Designing an antibody Fv against a Lactobacillales head-tail adaptor protein

Target, the head-tail adaptor protein from Lactobacillales: MYAPQKLKAQSKAQVEDGIGGFNESWRDYKSFDGYIDLLQGSDLTNAQNAFIEESTHVLIIPQYQAGITDDMRILDESNRWYEITYADDPVNIQHHNELYLKFGGVLDG

Starting Fv, with heavy (HC) and light (LC) chains each numbered sequentially: VH: QITLKESGPTLVKPTQTLTLTCTFSGFSLTTTGTGVSWIRQPPGKALEWLALIVWNDEKVNNPSLKSRLTVTKDTSKNQVVLTMTNMDPVDTATYYCAREFNNGDFDYWGQGTLVTVSS VL: DIQMTQSPSSLSTSVGDRVTITCRASQGISKYLAWYQQKPGKAPKLLIYEASKLYSGVASRFSGSGSGTDFTFTISSLQPEDVATYFCQQDYTSLYTFGQGTKLEIK

Structure prediction before any mutation:
């Protein structure tokens, strides 16, 4: 039995680079508690979705969070970040979120 | 300058459908991560959250009212529209639209519009 | 849904006094609680988010604390302009709920 992690979803924002173009930066969108677990062999063996096969982790959010999409990333308290590889269709279900993640690394700082 | 403003009828008869429009400026619902909610307050009573619509067109309705509520957006006009069916005198309230800040904290609110439901 | 209960429902106190208002959630909501001020005839104003973080431009006499189910909002030294109703709100889930409010008056 694990305690939930404190997590945030971040979205991309464009910031002017001062020379007529834009850089992307990440900004906070939502903070929530959730459970990130390493995907196990049985999860991968049963998967028929290519996005799930590329994933390293799954995130369960038992308290429904609207608006989290696969162009966002997940950041934990240890500055580990995860790409969202597959997000549940949010339409018509408001019980929980299930997100498939790929570990991306640790942010400096 | 971020602003929101509610518009629509101020008097509605029981059983009629209420349509309210939130017009906003200074932000866009095309921006990833933005959302607008409708929230009402009966005179002298607690705030009640009604509905949320977010940038990706996901919609969340208060479960106690869900069959009565429809929320839509027109991002080209910076508008969100609430439709609430089968109005009853208990629905008399000030109706607000509000921008979501940081996962459901509402940092900018419209001034509100009082809707009275009476015969 | 998650019910939010405030205490007290009203209080009357003097300028300069310390004011404490509590909010209890019907289940654990971690730190995902906000406090609002609402003056008569006006929309609510966000004061505090994530239980303890002061929103930009809000006076430092306002503070919040708590986690889990029990939360406290404090005005360190009451000013005349602080007469208002104060509400808590959970954003632990996107099915938001508000407390019933605490009416604060002078004297």
């Amino acid at each position: 039995m694990y305690a939930p992690q404190k997590l945030k979803a971040q979205s991309k924002a464009q910031v002017e680079d001062g020379i007529g173009g834009f850089n992307e930066s990440w900004r906070d969108y939502k903070s929530f508690d959730g459970y990130i677990d390493l995907l196990q062999g049985s999860d991968l063996t049963n998967a028929q979705n290519a996005f799930i096969e590329e994933s390293t982790h799954v995130l369960i959010i038992p308290q429904y969070q609207a608006g989290i999409t696969d162009d966002m990333r997940i950041l934990d308290e240890s500055n580990r970040w995860y790409e969202i590889t597959y997000a549940d269709d949010p339409v018509n279900i408001q019980h929980h979120n299930e997100l498939y993640l790929k570990f991306g690394g640790v942010l400096d700082g | 300058q971020i602003t929101l403003k509610e518009s629509g009828p101020t008097l509605v008869k029981p059983t009629q459908t209420l349509t309210l429009t939130c017009t906003f400026s200074g932000f866009s619902l095309t921006t990833t991560g933005t959302g607008v909610s409708w929230i009402r307050q009966p005179p002298g009573k607690a705030l009640e959250w009604l509905a949320l619509i977010v940038w990706n067109d996901e919609k969340v309705n208060n479960p106690s009212l869900k069959s009565r509520l429809t929320v839509t957006k027109d991002t080209s006009k910076n508008q969100v529209v609430l439709t609430m069916t089968n109005m009853d005198p208990v629905d008399t309230a000030t109706y607000y639209c509000a921008r979501e800040f940081n996962n459901g904290d509402f940092d900018y609110w419209g001034q509100g519009t009082l809707v009275t439901v009476s015969s | 849904d998650i019910q939010m209960t405030q205490s007290p429902s009203s209080l009357s106190t003097s300028v300069g006094d310390r004011v404490t208002i509590t909010c209890r959630a019907s289940q654990g909501i971690s730190k995902y609680l906000a406090w609002y001020q609402q003056k008569p005839g006006k929309a609510p104003k966000l004061l505090i988010y994530e239980a303890s973080k002061l929103y930009s431009g809000v006076a430092s006499r306002f503070s919040g604390s708590g986690s889990g189910t029990d939360f406290t909002f404090t005005i360190s030294s009451l000013q005349p302009e602080d007469v208002a109703t104060y509400f808590c709100q959970q954003d632990y889930t996107s099915l938001y709920t508000f407390g019933q409010g605490t009416k604060l008056e002078i004297k």

All structures and effects on binding were computed predictions, and none was measured.

1. Mutating HC asparagine 102 to arginine reduced predicted binding. Asn102, in CDR-H3, had only grazed target Tyr29 and Ser31. The mutant could not be placed reliably on the target, so its contacts offered no explanation, and the starting design remained the template.

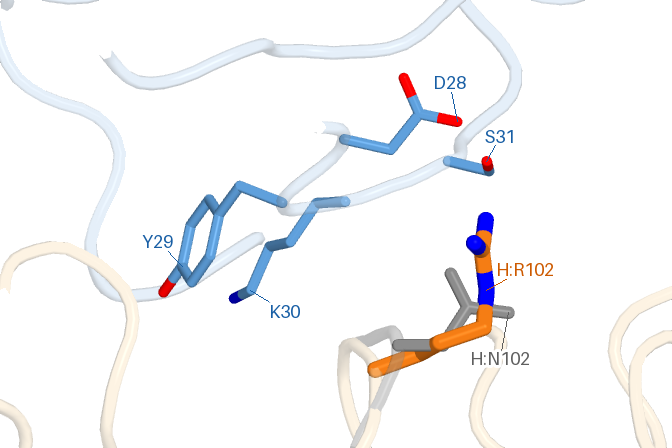
HC asparagine 102 to arginine, overlaid on the template's pose, with the old side chain gray, the new one orange and target Asp28, Tyr29, Lys30 and Ser31 blue. Dashes in these pictures mark polar contacts in a single prediction; some don't hold up in repeat predictions, and the text doesn't count them.

2. HC glutamate 100 to aspartate, LC lysine 31 to aspartate and LC threonine 93 to serine together left predicted binding essentially unchanged. The charge reversal in CDR-L1 gave LC Asp31 a salt bridge to target Lys6, and LC Tyr92 gained packing against target Asp33. Shortening HC residue 100 removed its faint contact with target Lys30, while LC Ser93 still rested on target Gln63. Gains and losses may have cancelled, and the template was kept.

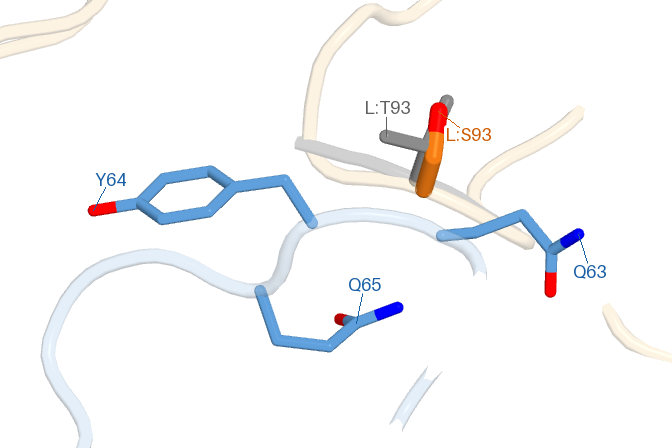
LC threonine 93 to serine, beside target Gln63, Tyr64 and Gln65.

3. A mutant combining HC valine 60 to lysine, LC tyrosine 32 to phenylalanine and LC glutamate 50 to glutamine was predicted to bind worse. HC Val60 and LC Glu50 had been marginal contacts, whereas LC Tyr32 had lain along target residues 31 to 33, hydrogen bonding to Asp33 and the Phe32 backbone there. Losing its hydroxyl may have mattered, but with three mutations and an uncertain pose, the cause was unclear.

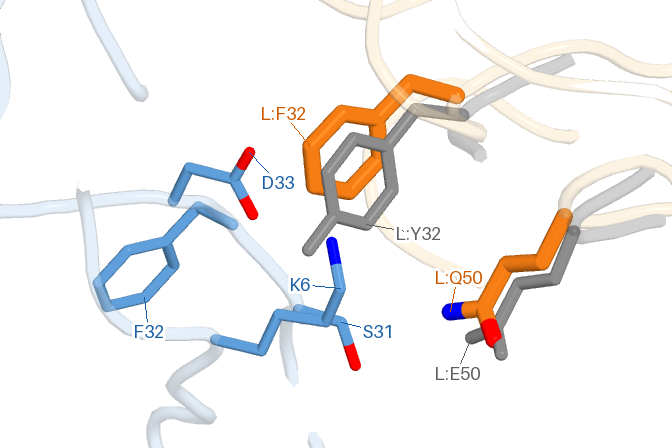
LC tyrosine 32 to phenylalanine and glutamate 50 to glutamine, overlaid on the template's pose near target Lys6, Ser31, Phe32 and Asp33.

4. With LC leucine 95 to phenylalanine, the modelled interaction got stronger. The CDR-L3 leucine had made no consistent contact, but phenylalanine packed against target Tyr64. The larger side chain probably bridged a gap and paired one aromatic ring with another. This mutant became the template.

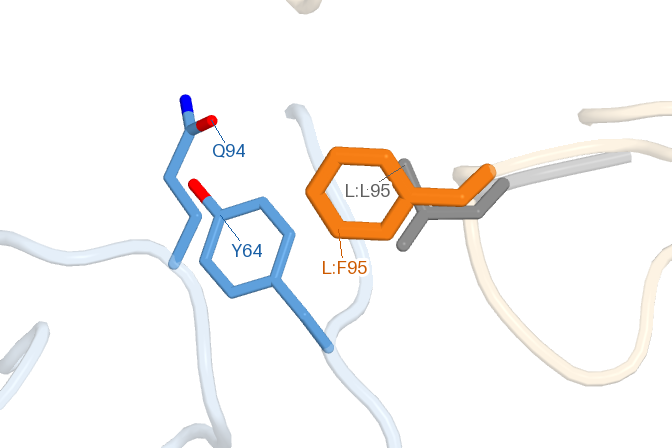
LC leucine 95 to phenylalanine, with target Tyr64 and Gln94.

5. Changing LC tyrosine 92 to arginine greatly reduced predicted binding. This CDR-L3 tyrosine had packed against target Gln63, with its backbone hydrogen bonded to target Gln65. No dependable pose emerged for the mutant, suggesting that a flexible, charged chain was a poor substitute for the ring.

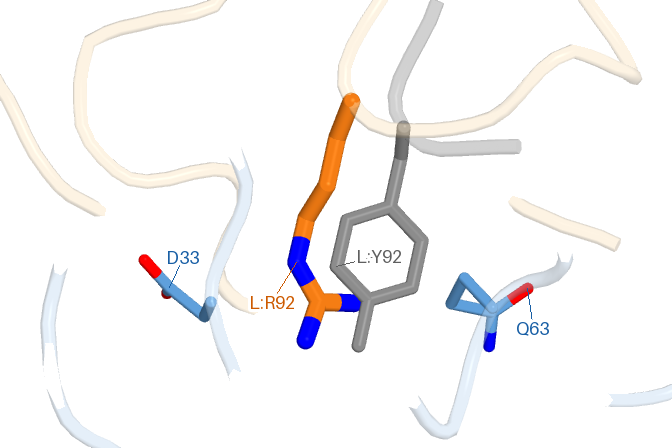
LC tyrosine 92 to arginine, near target Asp33 and Gln63.

6. HC glycine 33 to isoleucine made little difference to predicted binding. Glycine, in CDR-H1, had scarcely reached target Tyr29, while isoleucine packed against both that residue and target Ser11. However, LC Ser94 lost its packing against target Ala66, which may have offset the gain. The mutation was not kept.

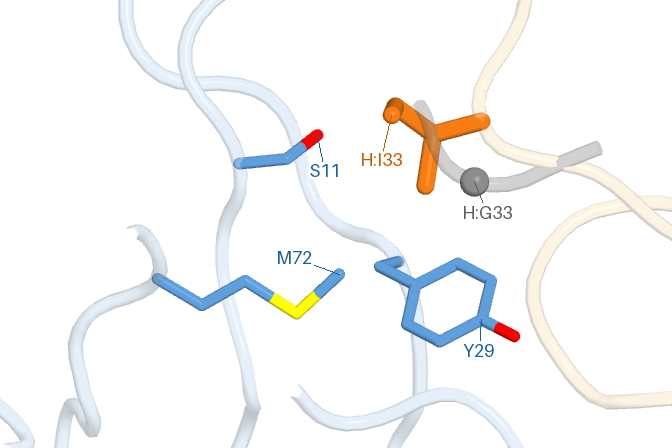
HC glycine 33 to isoleucine, with target Ser11, Tyr29 and Met72.

7. The combination of HC asparagine 102 to arginine, LC lysine 31 to aspartate and LC tyrosine 32 to asparagine improved predicted binding. HC Arg102 formed a salt bridge with target Asp28, and LC Asp31 another with target Lys6. LC Asn32 traded the tyrosine's contacts for a hydrogen bond to the backbone of target Ser31, while LC Tyr92 gained packing and a hydrogen bond with target Asp33. Arg102 had been unfavorable alone and Asp31 had been part of a neutral mutant, so context appeared to matter. No single mutation could be credited here, and all three entered the template.

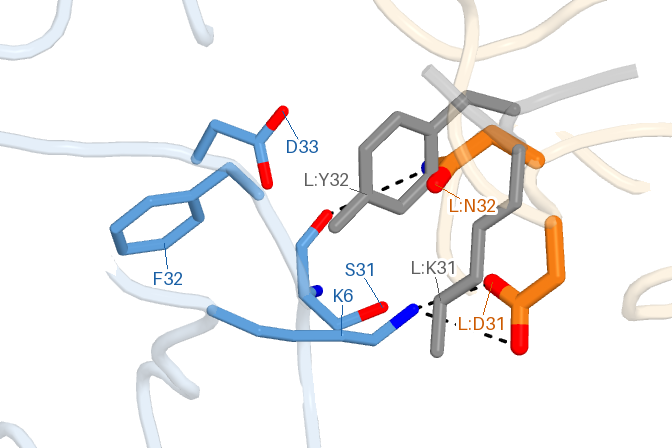
LC tyrosine 32 to asparagine and lysine 31 to aspartate, facing target Lys6, Ser31, Phe32 and Asp33.

8. On this template, LC tyrosine 92 to arginine again made the modelled interaction much weaker. Arginine formed a salt bridge with target Asp33 and kept the backbone bond to target Gln65. It no longer packed against target Gln63, though, and LC Asn32 lost its bond to target Ser31. A complementary charge apparently could not replace the fit of the tyrosine, which was retained.

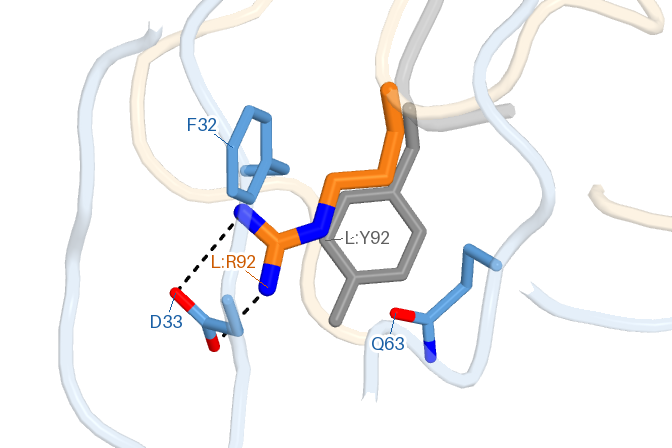
LC tyrosine 92 to arginine, with target Phe32, Asp33 and Gln63.

9. The HC tryptophan 55 to phenylalanine mutant was predicted to bind better. In the template, this CDR-H2 tryptophan had packed only against target Thr69, whereas phenylalanine also reached target Gly67 and Met72. The smaller ring probably settled more closely into this patch, and it was carried forward.

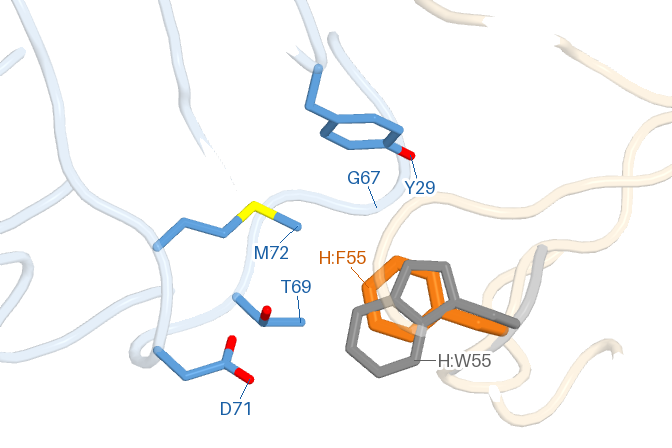
HC tryptophan 55 to phenylalanine, among target Tyr29, Gly67, Thr69, Asp71 and Met72.

10. When HC leucine 52 to tyrosine, glutamate 58 to leucine and lysine 59 to leucine were combined in CDR-H2, predicted binding fell sharply. HC Tyr52 packed against target Ala66, and HC residue 59 kept its backbone bond to target Gln94. HC Leu58, however, could not make glutamate's hydrogen bonds to target Tyr64 and the Gly67 backbone. HC Phe55 and Asn56 also lost packing, and HC Asn103 changed partners. Removing the polar side chain at HC 58 was a plausible cause but was not tested alone. The template stayed.

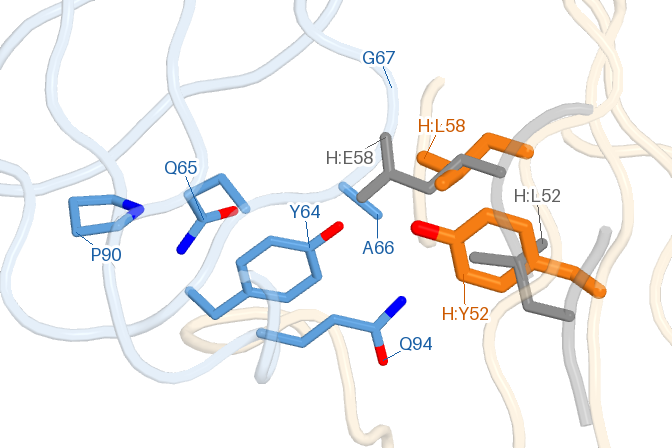
HC glutamate 58 to leucine and leucine 52 to tyrosine, near target Tyr64, Ala66, Gly67 and Gln94.

11. HC aspartate 105 to alanine strengthened the modelled interaction. Neither residue made lasting contact with the target, but nearby in CDR-H3, HC Arg102 gained packing against target Asp28 and HC Asn103 gained a hydrogen bond to target Ser31. The effect was presumably indirect, perhaps through a change in loop shape. Ala105 joined the template.

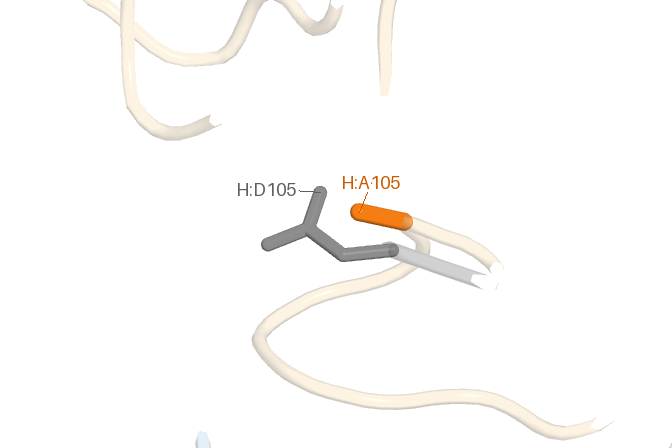
HC aspartate 105 to alanine, with no target residue close enough to draw.

12. After HC asparagine 103 to glutamate, predicted binding was reduced. Glutamate kept the same hydrogen bonds to target Tyr29 and Ser31 and the packing against target Lys30, so the contacts did not explain the result. One possibility was the cost of partly burying a charge without forming a salt bridge. Asparagine was retained.

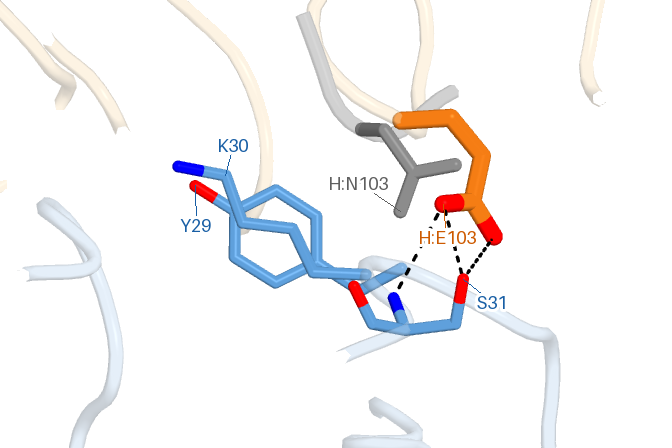
HC asparagine 103 to glutamate, alongside target Tyr29, Lys30 and Ser31.

13. Reverting LC asparagine 32 to tyrosine weakened the modelled interaction. Tyrosine recovered its broad contact with target Ser31, Phe32 and Asp33, and LC Ser30 also bonded to that aspartate. Meanwhile, LC Tyr92 lost its hydrogen bond to target Asp33, and HC Asn103 lost bonds to target Tyr29 and Ser31. This single mutation showed that asparagine was preferred in this template, probably because it left room for other residues to engage.

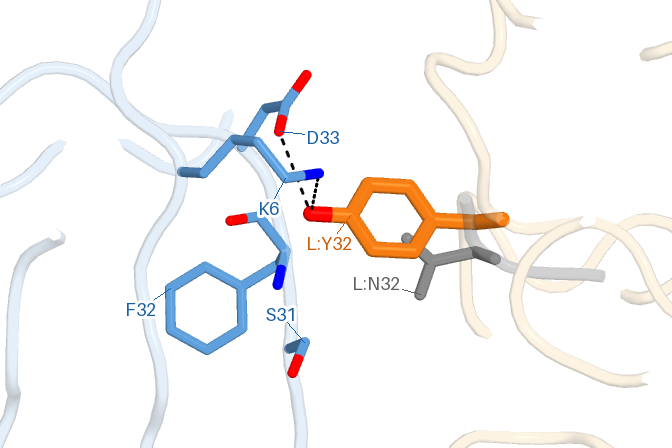
LC asparagine 32 to tyrosine, with target Lys6, Ser31, Phe32 and Asp33.

14. LC threonine 93 to serine, now tried alone, left predicted binding about the same. Serine preserved the packing against target Gln63 but lost a hydrogen bond to the backbone of target Tyr64. Neither that bond nor the methyl group seemed critical, and the template kept threonine.

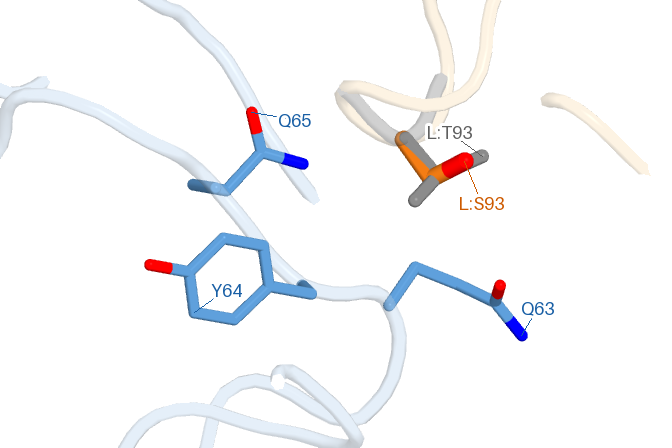
LC threonine 93 to serine, next to target Gln63, Tyr64 and Gln65.

15. The LC serine 30 to asparagine mutant was predicted to bind about as well as the template. This CDR-L1 position exchanged its contacts with target Lys6 for a hydrogen bond to target Asp33, and LC Asn32 also lost its bond to that lysine. The trade appeared roughly even and was not adopted.

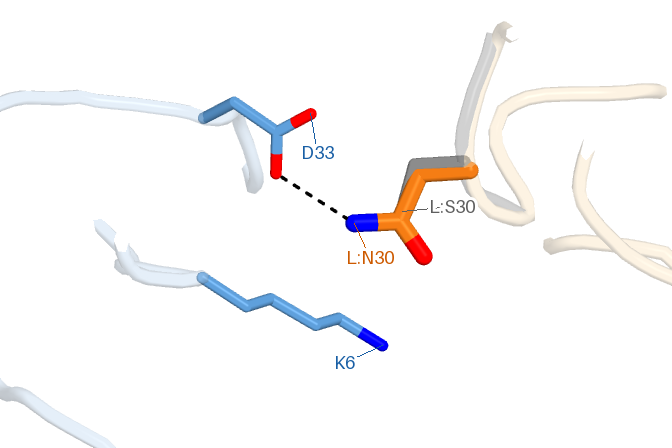
LC serine 30 to asparagine, near target Lys6 and Asp33.

The best design was mutant 11, which had a confidently modelled interface and was predicted to bind far better than the starting Fv. It carried HC Phe55, Arg102 and Ala105, with LC Asp31, Asn32 and Phe95.

Final sequence: VH: QITLKESGPTLVKPTQTLTLTCTFSGFSLTTTGTGVSWIRQPPGKALEWLALIVFNDEKVNNPSLKSRLTVTKDTSKNQVVLTMTNMDPVDTATYYCAREFRNGAFDYWGQGTLVTVSS VL: DIQMTQSPSSLSTSVGDRVTITCRASQGISDNLAWYQQKPGKAPKLLIYEASKLYSGVASRFSGSGSGTDFTFTISSLQPEDVATYFCQQDYTSFYTFGQGTKLEIK

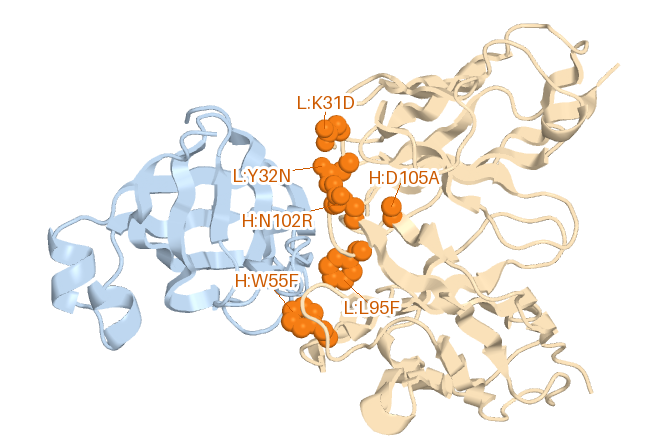
The whole final complex, with the target pale blue, the binder pale orange and the side chains that differ from the start as orange spheres.

The predictions favored a binder that engaged two parts of this target. Along the target loop from Gln63 to Met72, they favored aromatic rings of suitable size: LC Tyr92 against Gln63, LC Phe95 against Tyr64, and HC Phe55 against Gly67, Thr69 and Met72. HC Glu58 supplied hydrogen bonds to the same loop.

On the target strands carrying Lys6 and Asp28 to Asp33, they favored small, neutral amides at LC 32 and HC 103. These were accompanied by an acid at LC 31 facing target Lys6 and an arginine at HC 102 facing target Asp28, both favored only as part of a combination. Away from direct contact, alanine was preferred to aspartate at HC 105, while LC 30 and 93 tolerated conservative changes.

The predictions argued against arginine at LC 92, glutamate at HC 103, a return to the bulkier residues at LC 32 and HC 55 and, less certainly, a hydrophobic replacement for HC Glu58. New contacts, even salt bridges, did not reliably improve predicted binding when existing ones were lost.